The target is an HTH arsR-type domain-containing protein from Candidatus Woesebacteria bacterium.

Target sequence: MEDFSLRAFSSLPRLKLMICLGRGEKSVSELIEVCNLSQSAVSQHLRKLKLWNLVESHKEGRIVFYKLKNKKAAELSRKILDFLKK

Starting minibinder: QSLLSLNRTDQLVVLVVRPTRYYNRIERLAKAGAADDAIDDVWDEAIAEVDQLIALFEDDPAMQRILRRQRREFVEEKAESKAERAARRAQ

Modelled complex:
Amino acid sequence: MEDFSLRAFSSLPRLKLMICLGRGEKSVSELIEVCNLSQSAVSQHLRKLKLWNLVESHKEGRIVFYKLKNKKAAELSRKILDFLKK
Amino acid sequence: QSLLSLNRTDQLVVLVVRPTRYYNRIERLAKAGAADDAIDDVWDEAIAEVDQLIALFEDDPAMQRILRRQRREFVEEKAESKAERAARRAQ
Repeated sequence: MEDFSLRAFSSLPRLKLMICLGRGEKSVSELIEVCNLSQSAVSQHLRKLKLWNLVESHKEGRIVFYKLKNKKAAELSRKILDFLKK
Repeated sequence: QSLLSLNRTDQLVVLVVRPTRYYNRIERLAKAGAADDAIDDVWDEAIAEVDQLIALFEDDPAMQRILRRQRREFVEEKAESKAERAARRAQ
């Protein structure tokens, strides 16, 4: 497991985004739809996740896609979410 | 029982959720108008706990990197907490 910030996992929107990205890379538009978040919220949280070394991005044409640097971030996010529901 | 006996993901869950007790204590102290050193002592307890965890995971370089980042982040949060309290008093 590489060096990353545990603060990334302290926000429900960010947990949802990482869980969604666990199923494969997604564009911002796909993340807005799947996570039911505003465009500004998705963009803000993705910027933080990128800063904290949990996601990376690339362009295909004019569309930016995001993916997890490590799929275990999705597993961890799911476990935290499940813990909080108890 | 032992944090070392958990798998990596469960170890990380504990590390993510464990600071909540310190954040809750700090919030309660701030609402009660506690002295600055009482709040700073709670930050110092949180940092000391991370130092104990760093020692616990002495043979684990990946966990060492994660915990040392968490330690730096707590030191930054302590400084931010002090600055916010000072700014509030100046108003």

All structures and outcomes here are computed predictions, and none has been tested experimentally.

The first step mutates binder aspartate 10 to leucine, leucine 12 to valine and valine 17 to leucine. On the target, Asp10 forms a salt bridge with Lys79, Leu12 rests against Phe4 and Leu76, and Val17 meets Phe83. The result is a large predicted loss. The variant cannot be placed reliably on the target, so the cause is unclear, and the starting design remains the running best.

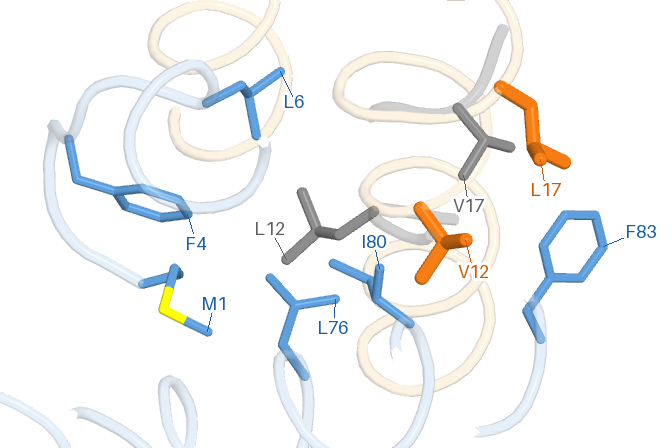
Leucine 12 to valine and valine 17 to leucine, overlaid on the earlier pose near target Phe4, Leu76 and Phe83, with old side chains gray, new ones orange and target residues blue. Throughout, dashed lines are the polar contacts of just the one model drawn; the text goes by what most predictions agree on, which may be fewer bonds.

Next come valine 16 to alanine and proline 19 to asparagine, both in the binder's first helix. Val16 touches target Leu6, Phe9 and Ile80, while Pro19 has no lasting contact. The pair is predicted to improve binding greatly and becomes the running best. Ala16 keeps Ile80 and Asn19 grazes Leu6 and Ser10. Binder Leu15, Val17 and Tyr23 gain target Leu6, Leu84 and Ser10 respectively. A smaller side chain and the removal of a helix-distorting proline may let the helix settle closer, though neither is tested alone.

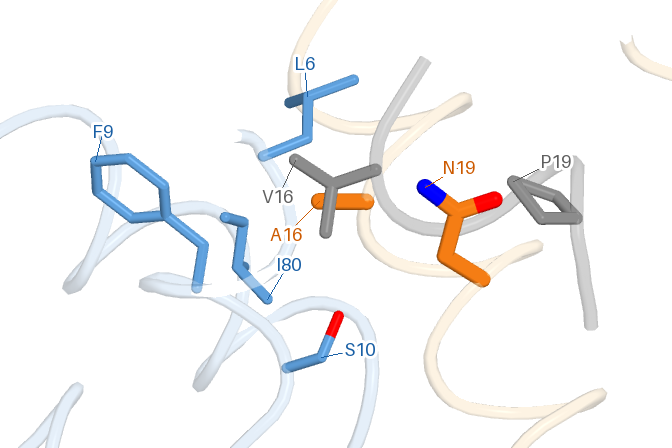
Valine 16 to alanine and proline 19 to asparagine, with target Leu6, Phe9, Ser10 and Ile80.

The third step changes aspartate 41 to asparagine and alanine 55 to lysine, second-helix positions that do not engage the target. Predicted binding stays about the same. The new residues make no contact either, and neither is kept.

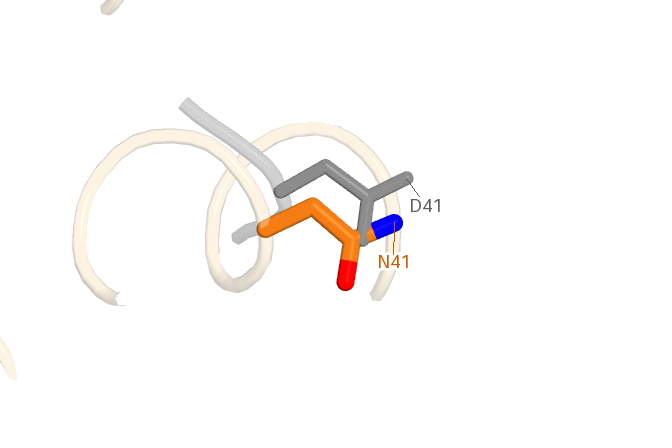
Aspartate 41 to asparagine, with no target residue close enough to draw.

Aspartate 41 to asparagine is then paired with arginine 88 to lysine, in the third helix. Neither original residue holds on to the target. There is no appreciable predicted change, probably because both replacements also stay clear of it, and the running best stands.

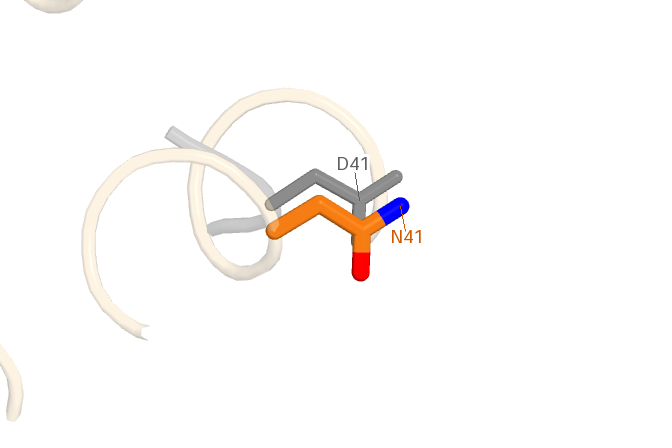
Aspartate 41 to asparagine, shown without any nearby target residue.

Step five mutates valine 13 to glutamate and arginine 21 to glutamine. Val13 nestles among target Leu76, Lys79, Ile80 and Phe83, and Arg21 brushes Phe83. This is predicted to impair binding severely. Glu13 retains only Lys79, Gln21 loses contact, and binder Val17 leaves target Leu84. Putting a carboxylate into a mostly hydrophobic patch is the likely cost, even with a lysine nearby.

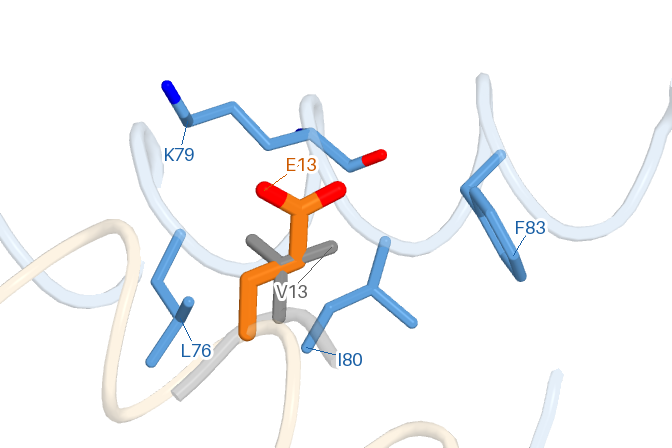
Valine 13 to glutamate, with target Leu76, Lys79, Ile80 and Phe83.

The following mutations are glycine 33 to aspartate, in a loop away from the interface, and glutamine 70 to alanine, where the glutamine skims target Leu6 and Arg7. A predicted gain makes this the running best. Asp33 touches nothing and Ala70 only grazes Leu6, but binder Ala16, Val17 and Thr20 pick up target Phe9, Ile80 and Ser10 respectively. Salt bridges to target Lys79 and Asp3 disappear, which suggests that snug packing can outweigh those charge pairs.

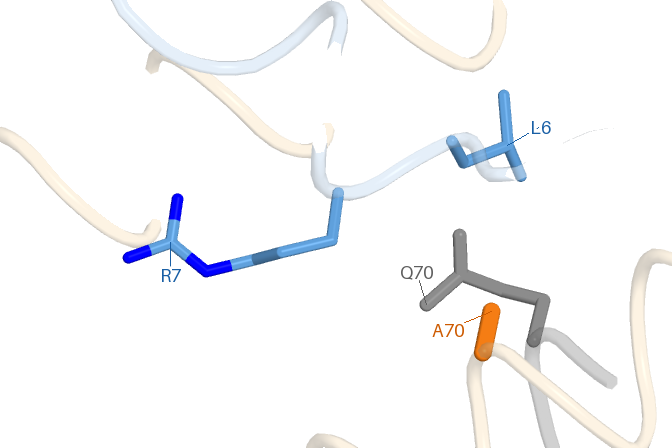
Glutamine 70 to alanine, with target Leu6 and Arg7.

On this updated design, step seven tries aspartate 41 to asparagine and arginine 88 to lysine, both still outside the interface. Binding is predicted to be essentially unchanged. Neither replacement reaches the target, and both are dropped.

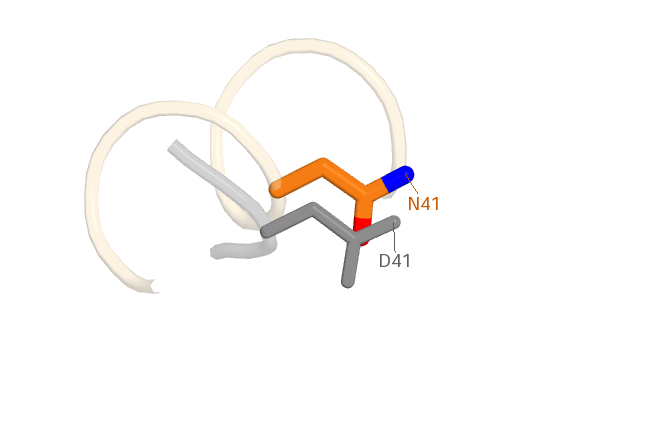
Aspartate 41 to asparagine, with no target residue in drawing range.

Step eight changes isoleucine 66 to methionine and arginine 69 to glutamate. Ile66 lies against target Phe4 and Leu6, while Arg69 hydrogen bonds to the backbone of Asp3 and touches Ser5. The predicted loss is large. Met66 keeps Leu6 but loses Phe4, and Glu69 merely brushes Ser5. Glutamate cannot donate that hydrogen bond and may be repelled by Asp3, so either mutation could be responsible.

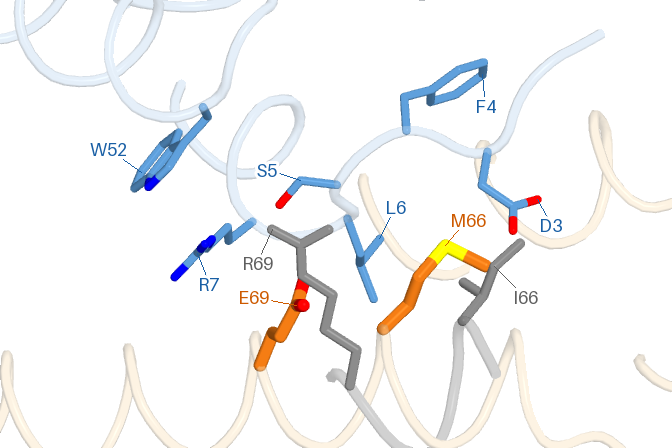
Isoleucine 66 to methionine and arginine 69 to glutamate, with target Asp3, Phe4, Ser5 and Leu6.

Then come asparagine 19 to phenylalanine and arginine 69 to tyrosine. Asn19 lightly touches target Leu6 and Ser10, and Arg69 engages Asp3 and Ser5. Together they are predicted to impair binding sharply. Phe19 presses against Leu6, and Tyr69 spreads over Asp3, Phe4 and Ser5 without the backbone hydrogen bond. The added packing may not compensate for that bond, or the rings may be too bulky here.

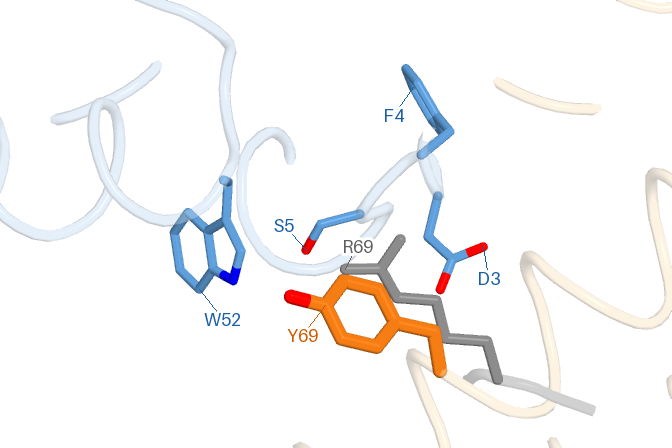
Arginine 69 to tyrosine, with target Asp3, Phe4 and Ser5.

Step ten combines tryptophan 43 to phenylalanine, alanine 46 to glycine and glutamine 64 to arginine, none of which has a stable target contact. The trio is predicted to improve binding and becomes the running best. The new residues also stay off the target, but binder Arg65, Ala70 and Glu73 gain interactions with target Asp3, Leu6 and Ser5 respectively, while Ala16 loses Phe9. The effect seems indirect, perhaps a shift in how the binder's helices sit together.

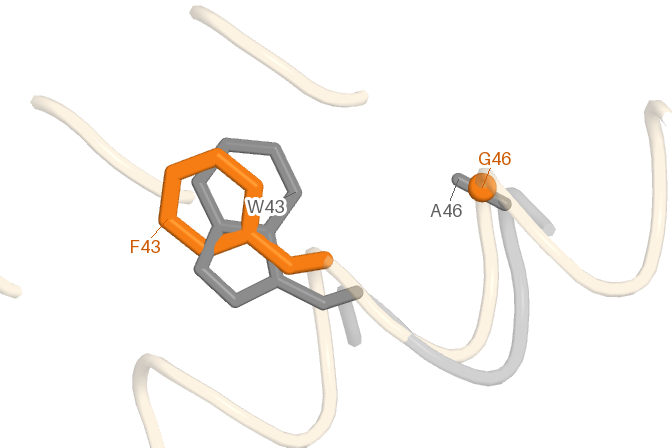
Tryptophan 43 to phenylalanine and alanine 46 to glycine, with no target residue near enough to show.

Next are threonine 9 to valine and valine 17 to tryptophan. Thr9 skims target Leu76 and Lys79, and Val17 fits against Ile80, Phe83 and Leu84. A large predicted loss follows. Val9 behaves much like the threonine, but Trp17 loses Ile80, suggesting that the indole is too big for this spot. The step that put leucine there also fared badly.

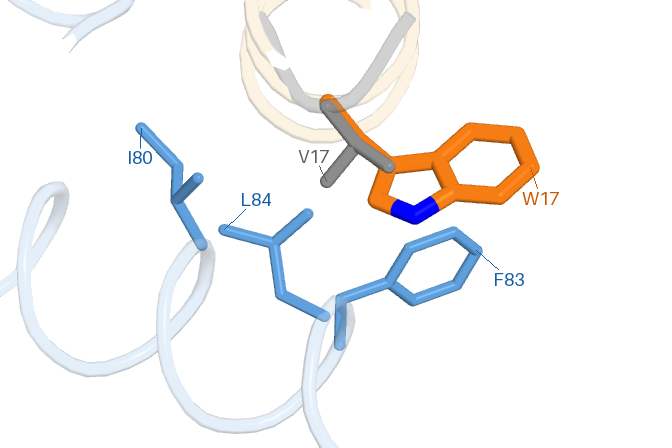
Valine 17 to tryptophan, with target Ile80, Phe83 and Leu84.

Step twelve mutates tyrosine 23 to phenylalanine, isoleucine 66 to lysine and alanine 70 to valine. On the target, Tyr23 touches Arg7 and Ser10, Ile66 touches Phe4 and Leu6, and Ala70 touches Leu6. Predicted binding drops steeply. Phe23 only brushes Ser10, Val70 keeps Leu6, and Lys66 trades its packing for hydrogen bonds to the backbone of target Glu2 and Phe4. Replacing a hydrophobic anchor with a charge is a plausible cause.

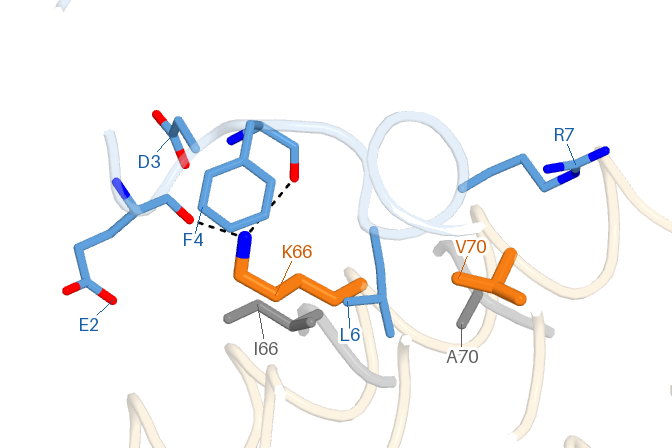
Isoleucine 66 to lysine and alanine 70 to valine, with target Glu2, Phe4 and Leu6.

The next set is leucine 15 to tyrosine, alanine 16 to isoleucine and arginine 69 to asparagine. Leu15 meets target Leu6, Ala16 meets Ile80, and Arg69 lies along Asp3 and Ser5. These are predicted to impair binding heavily. Ile16 adds Phe9 and Leu76, but Tyr15 hardly reaches Leu6 and Asn69 loses contact. Binder Leu12, Val17 and Thr20 also each lose a partner, so extra bulk may be wedging the first helix away.

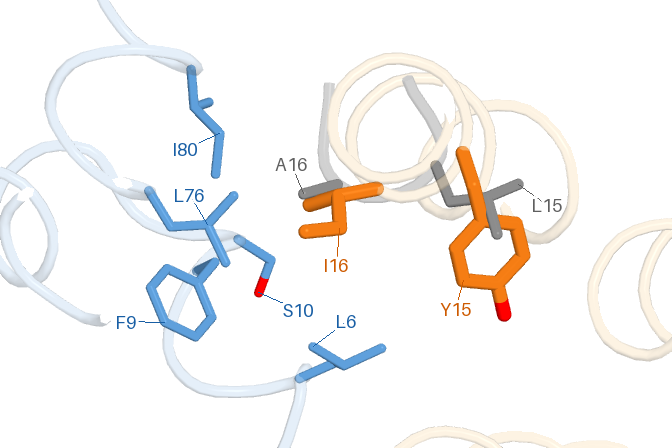
Alanine 16 to isoleucine and leucine 15 to tyrosine, with target Leu6, Phe9, Leu76 and Ile80.

Step fourteen changes asparagine 19 to isoleucine, threonine 20 to asparagine and isoleucine 66 to tyrosine. Asn19 grazes target Leu6 and Ser10, Thr20 sits against Ser10 and Leu84, and Ile66 covers Phe4 and Leu6. The outcome is a large predicted loss. Ile19 contacts Leu6, and Asn20 hydrogen bonds to the backbone of Phe9 and Ser10 but leaves Leu84. Tyr66 shifts to Asp3, and binder Leu12 and Leu15 also let go of target Phe4 and Leu6. The new polar bonds apparently cannot replace that hydrophobic packing.

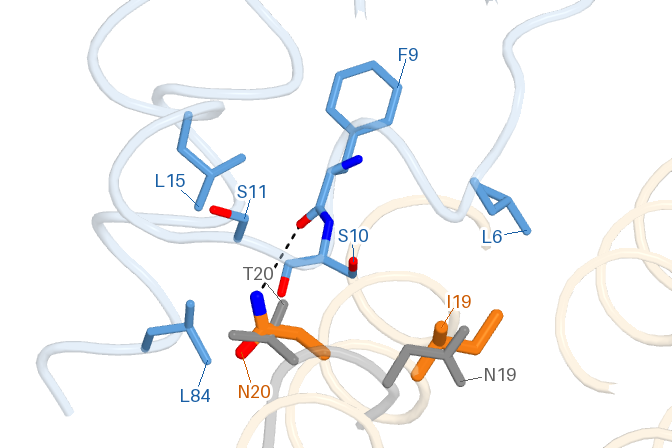
Threonine 20 to asparagine and asparagine 19 to isoleucine, with target Leu6, Phe9, Ser10 and Leu84.

Tyrosine 23 to phenylalanine is then combined with arginine 65 to leucine. Tyr23 rests on target Arg7 and Ser10, and Arg65 forms a salt bridge with Asp3. Predicted binding holds roughly level, and the running best is retained. Phe23 keeps Arg7 and Leu65 moves to target Glu2. Both the hydroxyl and this salt bridge look dispensable, which points to the other mutations as the trouble in step twelve.

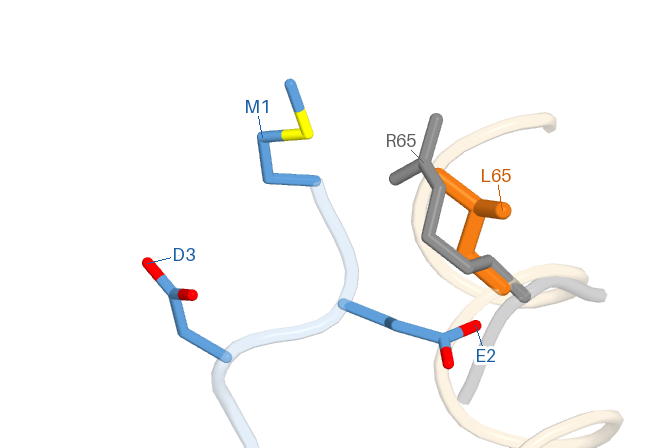
Arginine 65 to leucine, with target Met1, Glu2 and Asp3.

Step sixteen tries tyrosine 23 to histidine and glutamate 77 to aspartate. Tyr23 contacts target Arg7 and Ser10, while Glu77 both lies against Arg7 and pairs with its charge. This is predicted to impair binding. Asp77 keeps the salt bridge but not the packing, and His23 only skims Ser10. Both smaller side chains leave Arg7 less covered, which may explain the loss.

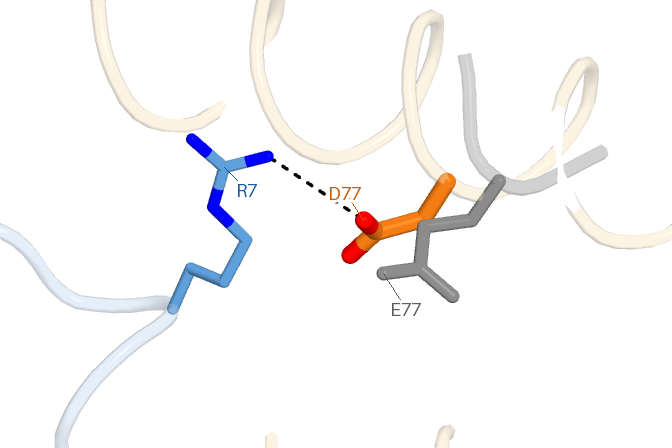
Glutamate 77 to aspartate, with target Arg7.

Then leucine 15 goes to isoleucine and glutamate 73 to tyrosine. Leu15 touches target Leu6, while Glu73 hydrogen bonds to Ser5 and to the backbone of Arg7. The pair brings a large predicted loss. Ile15 still meets Leu6, and Tyr73 touches Arg7 and hydrogen bonds to target Trp52, but both original bonds are gone. A carboxylate probably suits the hydrogen bond donors at the start of this target helix better than a ring does.

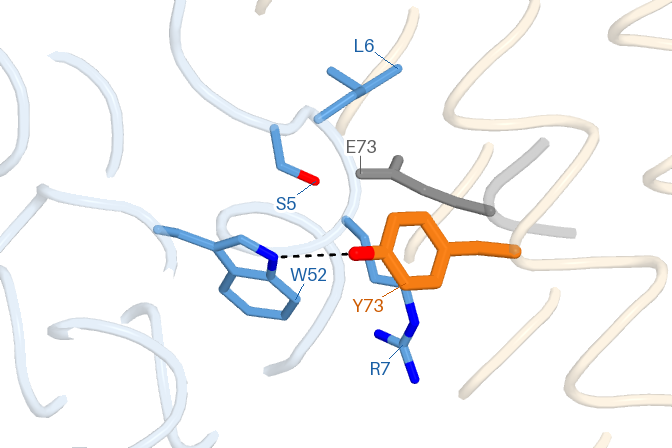
Glutamate 73 to tyrosine, with target Ser5, Arg7 and Trp52.

Step eighteen mutates asparagine 19 to valine and tyrosine 23 to arginine. Asn19 brushes target Leu6 and Ser10, and Tyr23 leans on Arg7 and Ser10. Binding is predicted to suffer greatly. Val19 makes the same light contacts, while Arg23 hydrogen bonds to Ser10 but brings its positive charge close to Arg7. Repulsion is a likely reason, although every variant with a hydrophobic replacement for Asn19 has also fared badly.

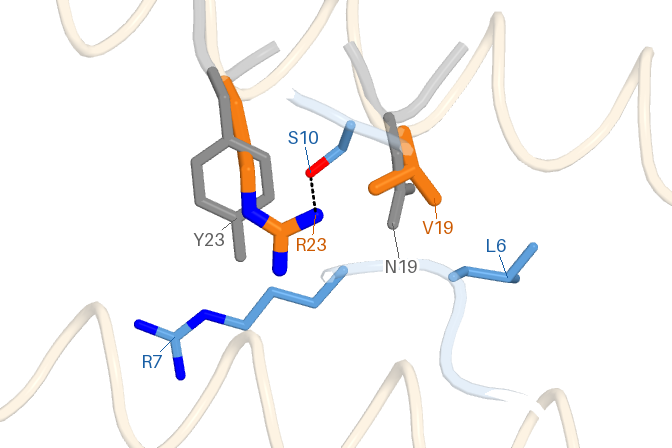
Tyrosine 23 to arginine and asparagine 19 to valine, with target Leu6, Arg7 and Ser10.

The best design overall comes from step ten, with a confidently modelled interface and a large predicted gain over the start. It carries Ala16 and Asn19 from step two, Asp33 and Ala70 from step six, and Phe43, Gly46 and Arg64 from step ten.

Final sequence: QSLLSLNRTDQLVVLAVRNTRYYNRIERLAKADAADDAIDDVFDEGIAEVDQLIALFEDDPAMRRILRRARREFVEEKAESKAERAARRAQ

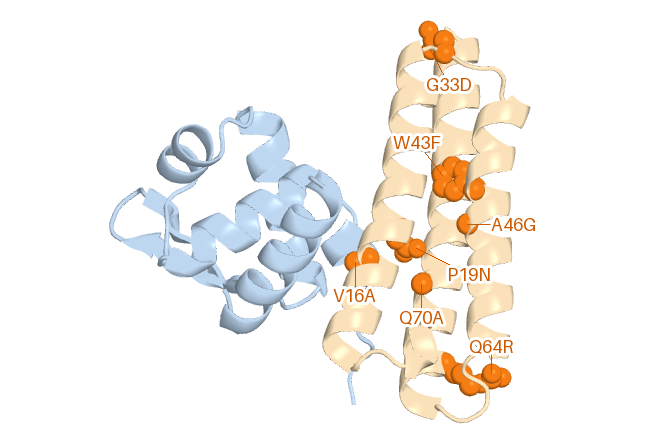
The final complex, with the target pale blue, the binder pale orange and side chains that differ from the start as orange spheres.

For this target, the predictions favor compact hydrophobic side chains along the binder's first helix. Val13, Ala16 and Val17 cover the target patch around Ile80, Phe83 and Leu84, with Thr20 bridging Ser10 and Leu84. Binder Leu12, Leu15, Ile66 and Ala70 enclose target Phe4 and Leu6. The polar edge is best served by binder Arg69 beside target Asp3, Glu73 bonding to Ser5 and the Arg7 backbone, and Glu77 plus a tyrosine or phenylalanine at 23 against Arg7.

Since the mutations came in groups, the warnings are inferences. The predictions disfavor charge at binder positions 13 and 66, extra bulk at 15 to 17, hydrophobic replacements at 19, a positive charge at 23, and giving up Ile66, Arg69 or Glu73. They reward a close fit of the whole helical face more than additional contacts from any single side chain.